Client: What is the target, and how does the starting design sit on it?

Consultant: The target is a DUF3768 domain-containing protein from Endozoicomonas, possibly just one domain of it, and the binder is a 78-residue minibinder.

Target sequence: MSEIVKYNDLIRQSLLNLTIKQQLEKAGCRYEINMTASVHHAIENKTGLLQAIAAFDQFNEENDPYGEHDFLNFTFEGHTINAKFDYYAPDLEHGSEDPEDLNKTVRVLTIMLARDYS

Starting design: PRLLRVTIADAEEVDDAERDAVVAELAPMFTSTDDGNEVVEVRVYRYDAPGVTVLIIAAKLADGSEVKDRIQFFDPNQ

Modelled complex:
């Protein structure tokens, strides 16, 4: 079982659950949550958006060919939402040398509108 | 910069009105626990820079432990 998919799912679930946040801390899983200003200002029900991200399970071979659960796309309040994980080294400047290794990785979840330019 | 290393020492604690607004808007992130270890206090800290706002949220639990979390808001066009 890949540590990548396990922790990507746990991080999304932790958006609504402090007990899971404590579990992530005890496991040494470092993560960051980013939201674009466009999502922050456009989405009225932030709690509902976080619930949708936490509960998302519509992964298939077309949209998730590597089975990592690292990209979500869905409609919320009439907006197309993308949520994407990236794996950084602890310096937050370079990509992780081994995304399977928690000690070498910071997992960054970015929540954006599909039209956002990054 | 897309990823900022911001700690509570870099940030300012928000007033009660802003804390309550943040908690109301993002409530599940800071209030949902297992039975018996409930959140007894929430503090919110804010750091602002051009195109970036970081919120650091510290939740104190009934057993004396603390859970810190943060969310960064950024303008991808900055």

All structures and outcomes here are model predictions, with no assay behind them.

The binder's third strand pairs with a target strand, Gln72 and Phe74 making backbone hydrogen bonds along the target's Ile33, Met35 and Ala37. Binder Phe73 rests against the target's Met35 and His40. From the binder's first helix, Pro28 and Met29 reach the target's Leu16, Thr47 and Leu50, and the following loop runs past target Leu18 and Thr19. Binder Leu3 lies against the target's Tyr88, Leu92 and Val108. Salt bridges join binder Glu25, Asp69 and Arg70 to target Lys46, Lys21 and Glu32, respectively.

Client: Taking this as the parent sequence, what does P76W do?

Consultant: The calculation disfavors it. Pro76, in the binder's tail, touches the target's Thr36, Asp116 and Tyr117. Tryptophan keeps the last two but loses Thr36, so the compact proline ring probably fits this spot better.

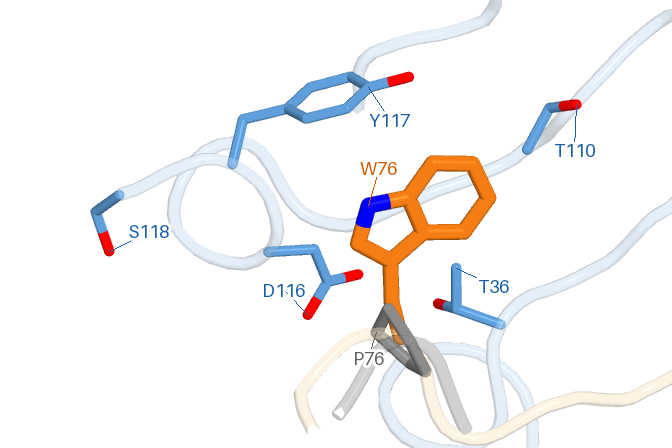
P76W near target Thr36, Asp116 and Tyr117, with the old side chain gray, the new one orange and target residues blue. The close-ups each come from a single predicted structure, whose polar contacts are dashed; the discussion ignores those that don't recur across predictions.

Client: And R2M+L3F+D69G?

Consultant: That variant comes out level, and the parent sequence stays. Near the binder's N-terminus, Met2 brushes target Asn34, where arginine had no lasting partner, and Phe3 meets the same residues as leucine. Gly69 gives up the salt bridge to target Lys21. That bridge may be dispensable, though the other mutations could mask a cost.

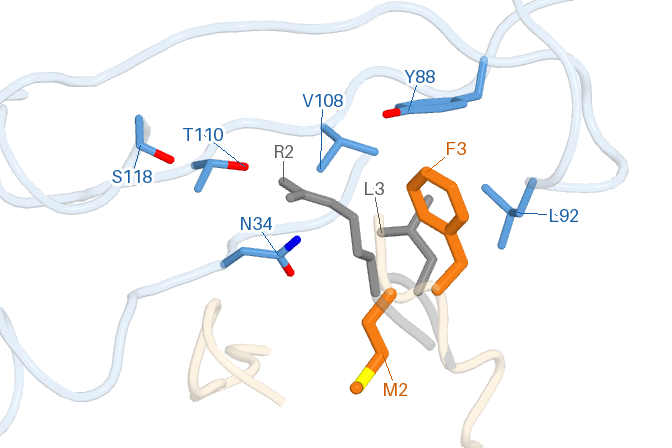
L3F and R2M, with target Asn34, Tyr88, Leu92 and Val108.

Client: What about L3I+A21R+D69T?

Consultant: This combination is favored and becomes the parent sequence. Ile3 keeps target Leu92 and Val108, trading Tyr88 for Glu32 and Asn34. Thr69 still lies against target Lys21, without the salt bridge, while Arg21 in the binder's first helix has no regular target contact, like the alanine before it. New hydrogen bonds link the backbones of binder Pro1 and Met29 to target Tyr88 and Lys21, and binder Gln72 to target Asn34. No single mutation can be credited.

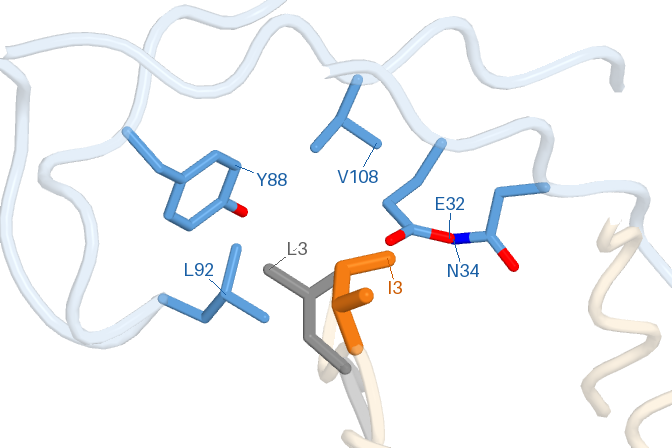
L3I among target Glu32, Asn34, Tyr88, Leu92 and Val108.

Client: What happens on going back with I3L?

Consultant: The calculation is indifferent, so Ile3 stays. Leucine returns to target Tyr88 and leaves Glu32 and Asn34, and binder Pro1 loses its hydrogen bond. Either side chain covers target Leu92 and Val108, which suggests the previous gain does not rest on isoleucine alone.

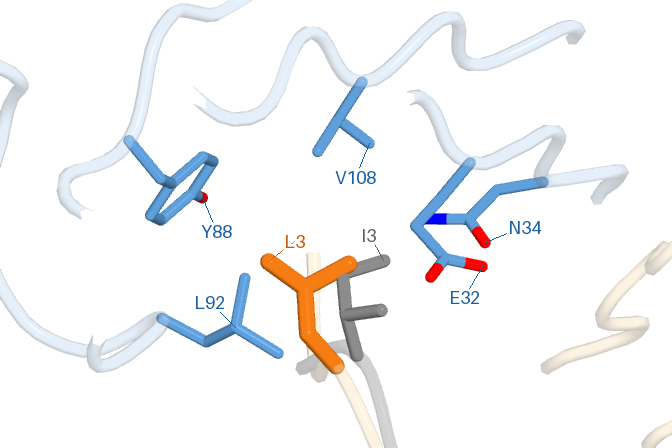
I3L beside target Glu32, Asn34, Tyr88, Leu92 and Val108.

Client: How does L26F fare?

Consultant: It is favored, and Phe26 joins the parent sequence. In the binder's first helix, leucine only grazes the target's Lys46 and Leu50. Phenylalanine settles against Lys46, plausibly using the lysine's hydrocarbon stretch as a nonpolar surface. Binder Ser32 and Thr33 also gain hydrogen bonds to target Thr19, while those to target Lys21 and Gln22 from binder Met29 and Ser65 disappear.

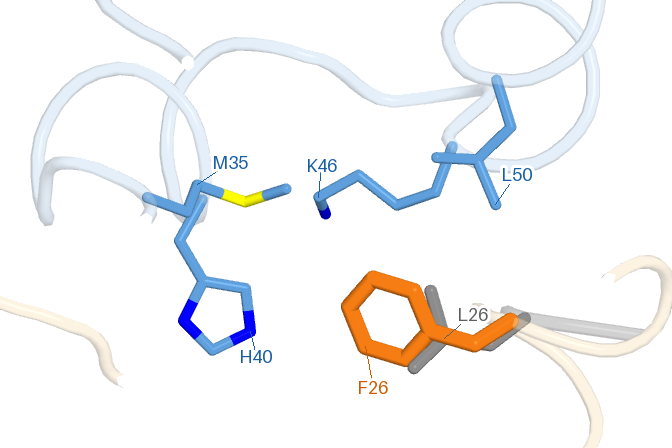
L26F with target Met35, His40, Lys46 and Leu50.

Client: What does F74W do?

Consultant: Tryptophan is disfavored here. On the binder's third strand, Phe74 lies against the target's Asn34, Met35, Thr36 and Thr110. Trp74 preserves the backbone pairing but nestles only against Asn34, suggesting that the double ring fits poorly. Hydrogen bonds also rearrange along the binder loop following the first helix.

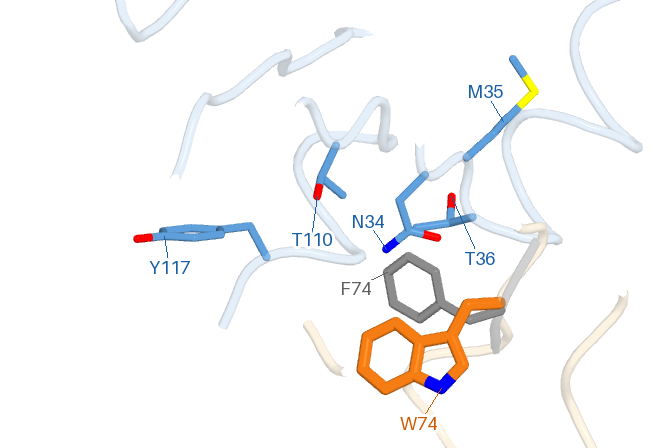
F74W near target Asn34, Met35, Thr36 and Thr110.

Client: And I71H, on the same strand?

Consultant: The calculation strongly disfavors it. Histidine actually makes fuller contact with target Ile33 than isoleucine does, but binder Met29 loses its hold on target Leu15 and Leu50. Perhaps a polar ring in this nonpolar setting disturbs how the binder's helix sits; the local contact alone does not explain the drop.

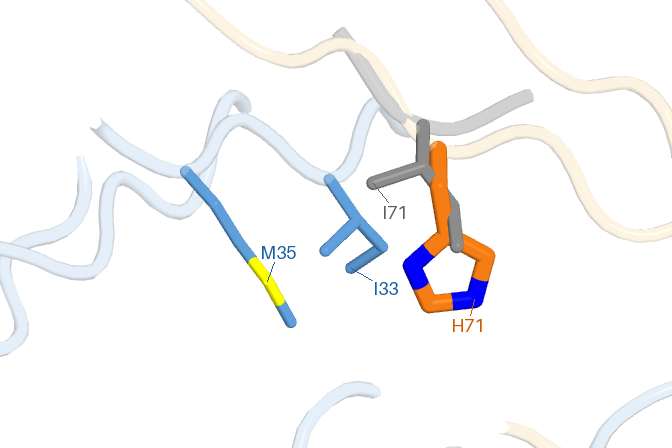
I71H beside target Ile33 and Met35.

Client: What about A59R+L61S+F74Y?

Consultant: Together they are heavily disfavored. On the binder's second strand, Arg59 presses against target Leu18, which alanine only skims, and Ser61 keeps a faint touch on Leu18 but none on Gln22. Tyr74 retains the contacts of phenylalanine. Binder Thr31 and Ser32 lose hydrogen bonds to target Leu18 and Thr19. Polar groups crowding Leu18 could be responsible, but the tyrosine cannot be cleared.

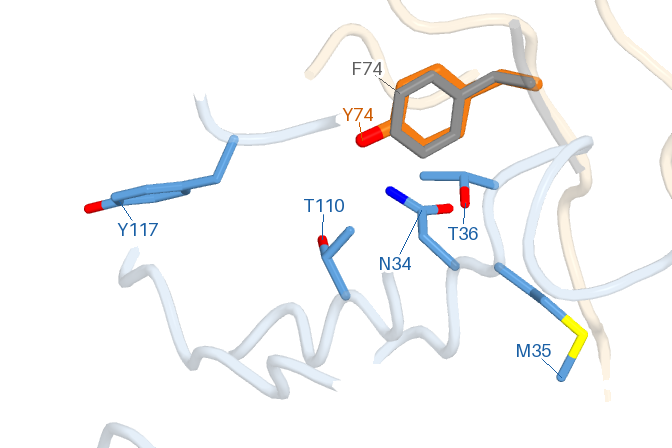
F74Y with target Asn34, Met35, Thr36 and Thr110.

Client: How does P28I+M29D+V67G come out?

Consultant: It too is disfavored by a wide margin. Binder Pro28 and Met29 together cover the target's Leu15, Leu16, Thr47 and Leu50, whereas Ile28 and Asp29 make only glancing contacts, and the backbone bond to Leu15 goes. On the third strand, Gly67 surrenders most of valine's contact with target Leu18, Lys21 and Gln22. Stripping nonpolar cover and placing a charge near leucines are likely costs, though their shares are unknown.

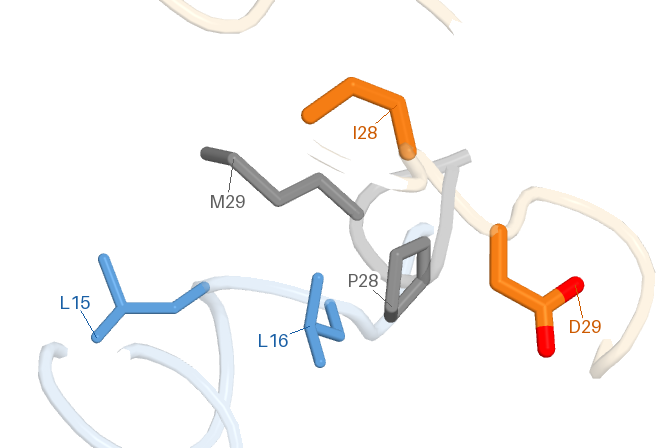
M29D and P28I near target Leu15 and Leu16, with the old binder laid onto the new pose.

Client: And F26M?

Consultant: It is neither favored nor disfavored, so Phe26 remains. Methionine keeps the contact with target Lys46 and adds Leu50, while nearby hydrogen bonds reshuffle. An aromatic ring seems unnecessary, provided a nonpolar side chain reaches the lysine.

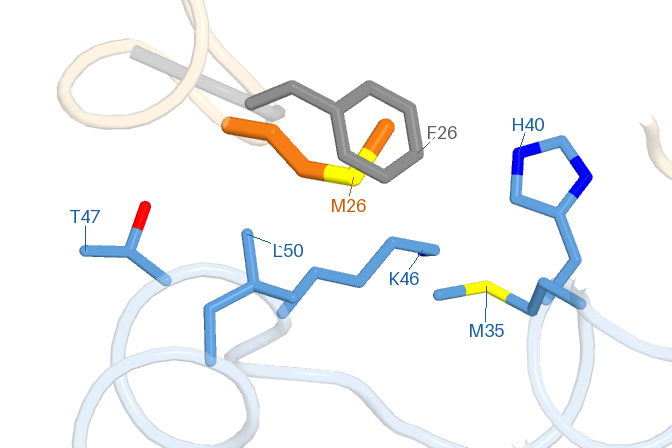
F26M with target His40, Lys46, Thr47 and Leu50.

Client: What does V67E+D75M+P76F give?

Consultant: A variant the calculation disfavors. Glu67 hydrogen-bonds to target Gln22, but drops valine's contacts with Leu18 and Lys21 and comes near the target's own Glu25, a like charge. In the binder's tail, Met75 leans more fully on target Ala37 than aspartate does, and Phe76 keeps Thr36 and Asp116 but loses Tyr117. Repulsion and lost packing may both contribute.

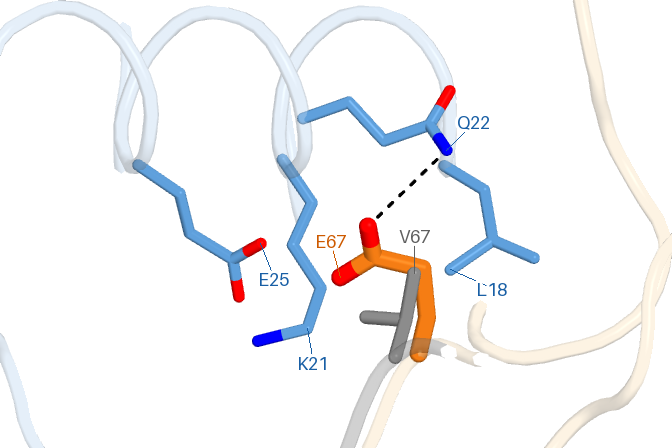
V67E among target Leu18, Lys21, Gln22 and Glu25.

Client: What about R2A alone?

Consultant: It makes no appreciable difference and is not carried forward. Neither arginine nor alanine holds a persistent target contact from this spot near the binder's N-terminus.

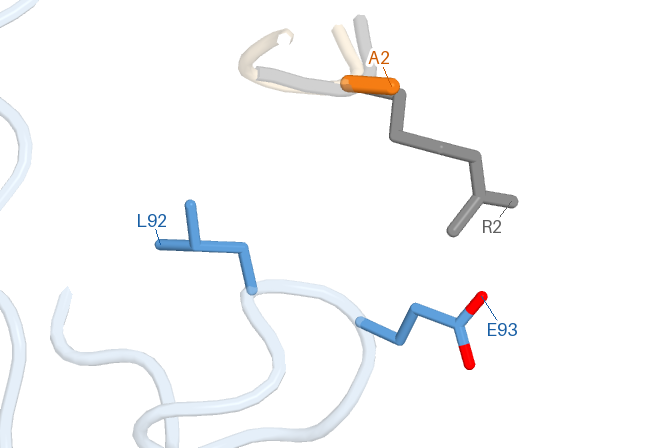
R2A with target Leu92 and Glu93.

Client: And P28E+L61A+R70A?

Consultant: That set is sharply disfavored. Glu28 keeps target Thr47 but loses proline's contacts with Leu16 and Leu50, and neighboring Met29 lets go of target Leu15. Ala70 removes the third strand's salt bridge to target Glu32, while Ala61 brushes Leu18 and Gln22 much as leucine does. Either the lost packing or the lost bridge could matter, as could the smaller side chain's effect on the binder's fold.

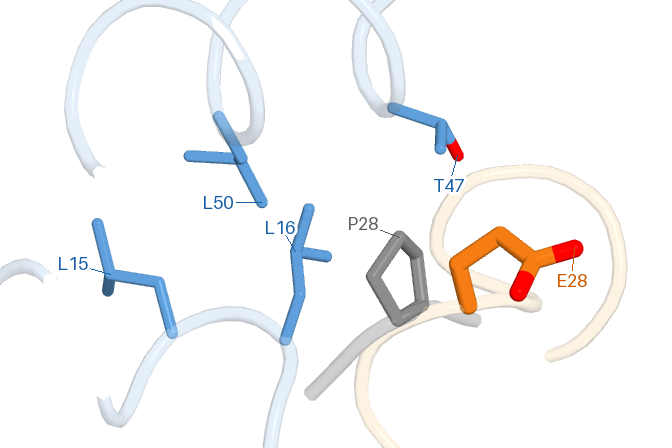
P28E near target Leu15, Leu16, Thr47 and Leu50.

Client: How does T33Q do?

Consultant: It ties with the parent sequence, which keeps threonine. In the loop after the binder's helix, glutamine forgoes threonine's side-chain hydrogen bonds to target Asn17 and Thr19, and binder Ser32 also loses its bond to Thr19. Contact with Asn17 and the backbone bond to Thr19 survive, so the missing bonds appear to add little.

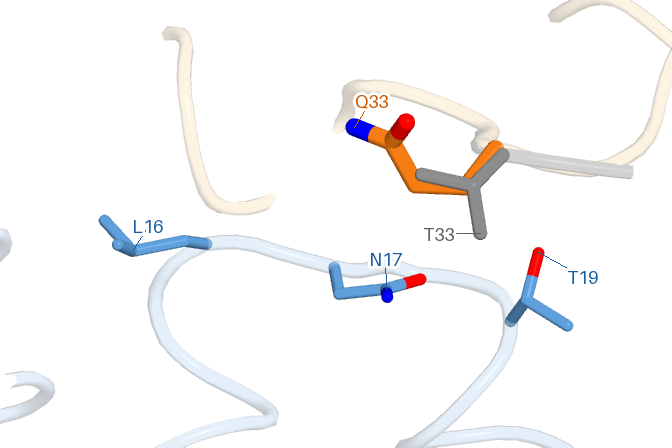
T33Q beside target Leu16, Asn17 and Thr19.

Client: What happens with F73D?

Consultant: The calculation disfavors it severely. On the third strand, phenylalanine covers the target's Met35 and His40. Aspartate abandons both for a hydrogen bond to the backbone of target Ala37, and binder Met29, Thr31 and Ser32 lose hydrogen bonds as well. A small charged group apparently cannot replace this broad nonpolar contact.

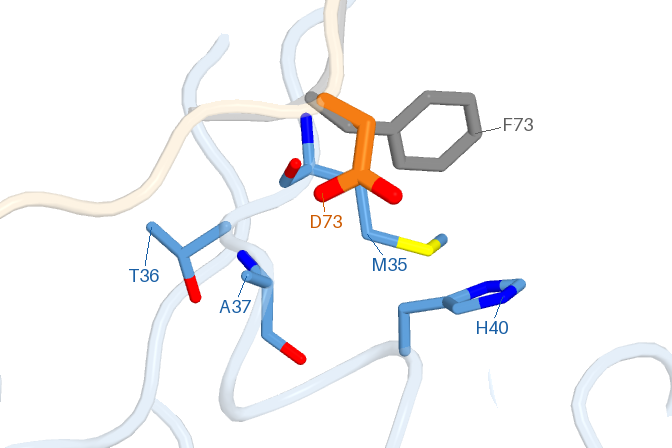
F73D with target Met35, Thr36, Ala37 and His40.

Client: And S65D?

Consultant: The result is essentially unchanged, and serine stays. Either residue, early in the binder's third strand, only just reaches target Gln22, so the added charge probably has little to act on.

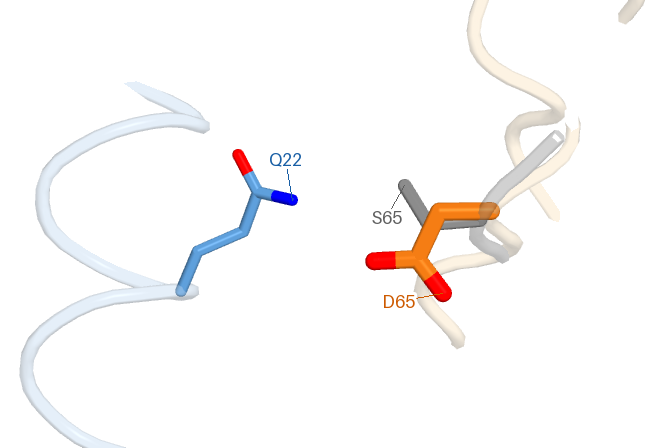
S65D next to target Gln22.

Client: What about V6P?

Consultant: Proline is favored and enters the parent sequence. Neither residue makes a sustained target contact from this N-terminal loop. Next door, binder Arg5 gains contact with target Glu32, while binder Thr33 loses a hydrogen bond to target Thr19. Proline may stiffen the loop and position Arg5, but the contacts do not establish that.

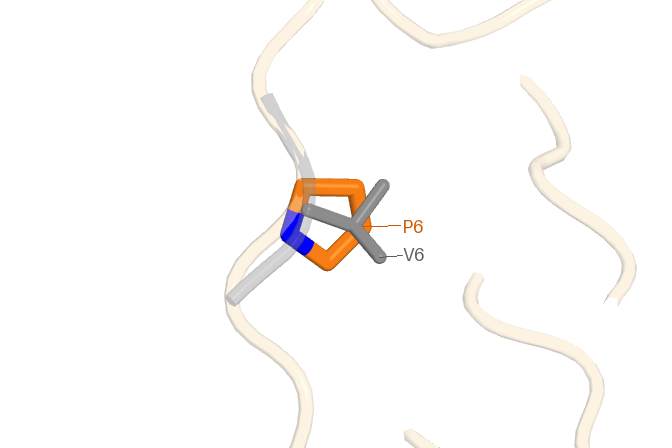
V6P, with no target residue close enough to be drawn.

Client: Which design is best overall?

Consultant: The one carrying L3I+V6P+A21R+L26F+D69T. The calculation strongly favors it over the start, and its interface is predicted with confidence.

Final design: PRILRPTIADAEEVDDAERDRVVAEFAPMFTSTDDGNEVVEVRVYRYDAPGVTVLIIAAKLADGSEVKTRIQFFDPNQ

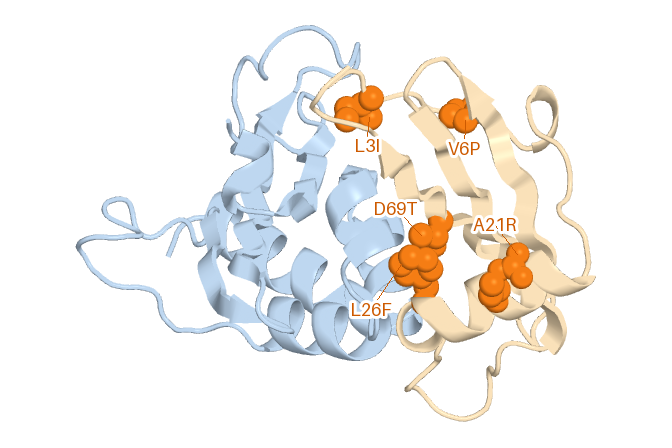
The whole final complex, with the target pale blue, the binder pale orange and side chains that differ from the start as orange spheres.

Client: So what does this target want from a binder?

Consultant: The predictions favor a strand that pairs with the target's Ile33 to Ala37 stretch and carries two phenylalanines: binder Phe73 against target Met35 and His40, and Phe74 across target Asn34, Thr36 and Thr110. They prefer isoleucine to histidine at binder position 71, and proline to tryptophan at 76.

On the binder's helix, they favor phenylalanine or methionine at 26 against target Lys46, with Pro28 and Met29 covering the target's leucine patch. Binder Val67 by target Leu18 and Arg70 opposite target Glu32 also look worth keeping, although the evidence for positions 28, 29, 67 and 70 comes only from combined mutations. Near the N-terminus, isoleucine or leucine at 3 suits target Leu92 and Val108, and proline at 6 seems to help indirectly. Binder positions 2, 33 and 65 tolerate the replacements tried, and 69 appears not to need a salt bridge.

The predictions argue against aspartate at 73, tryptophan at 74 and, less certainly, acidic side chains facing the target's leucines or its Glu25.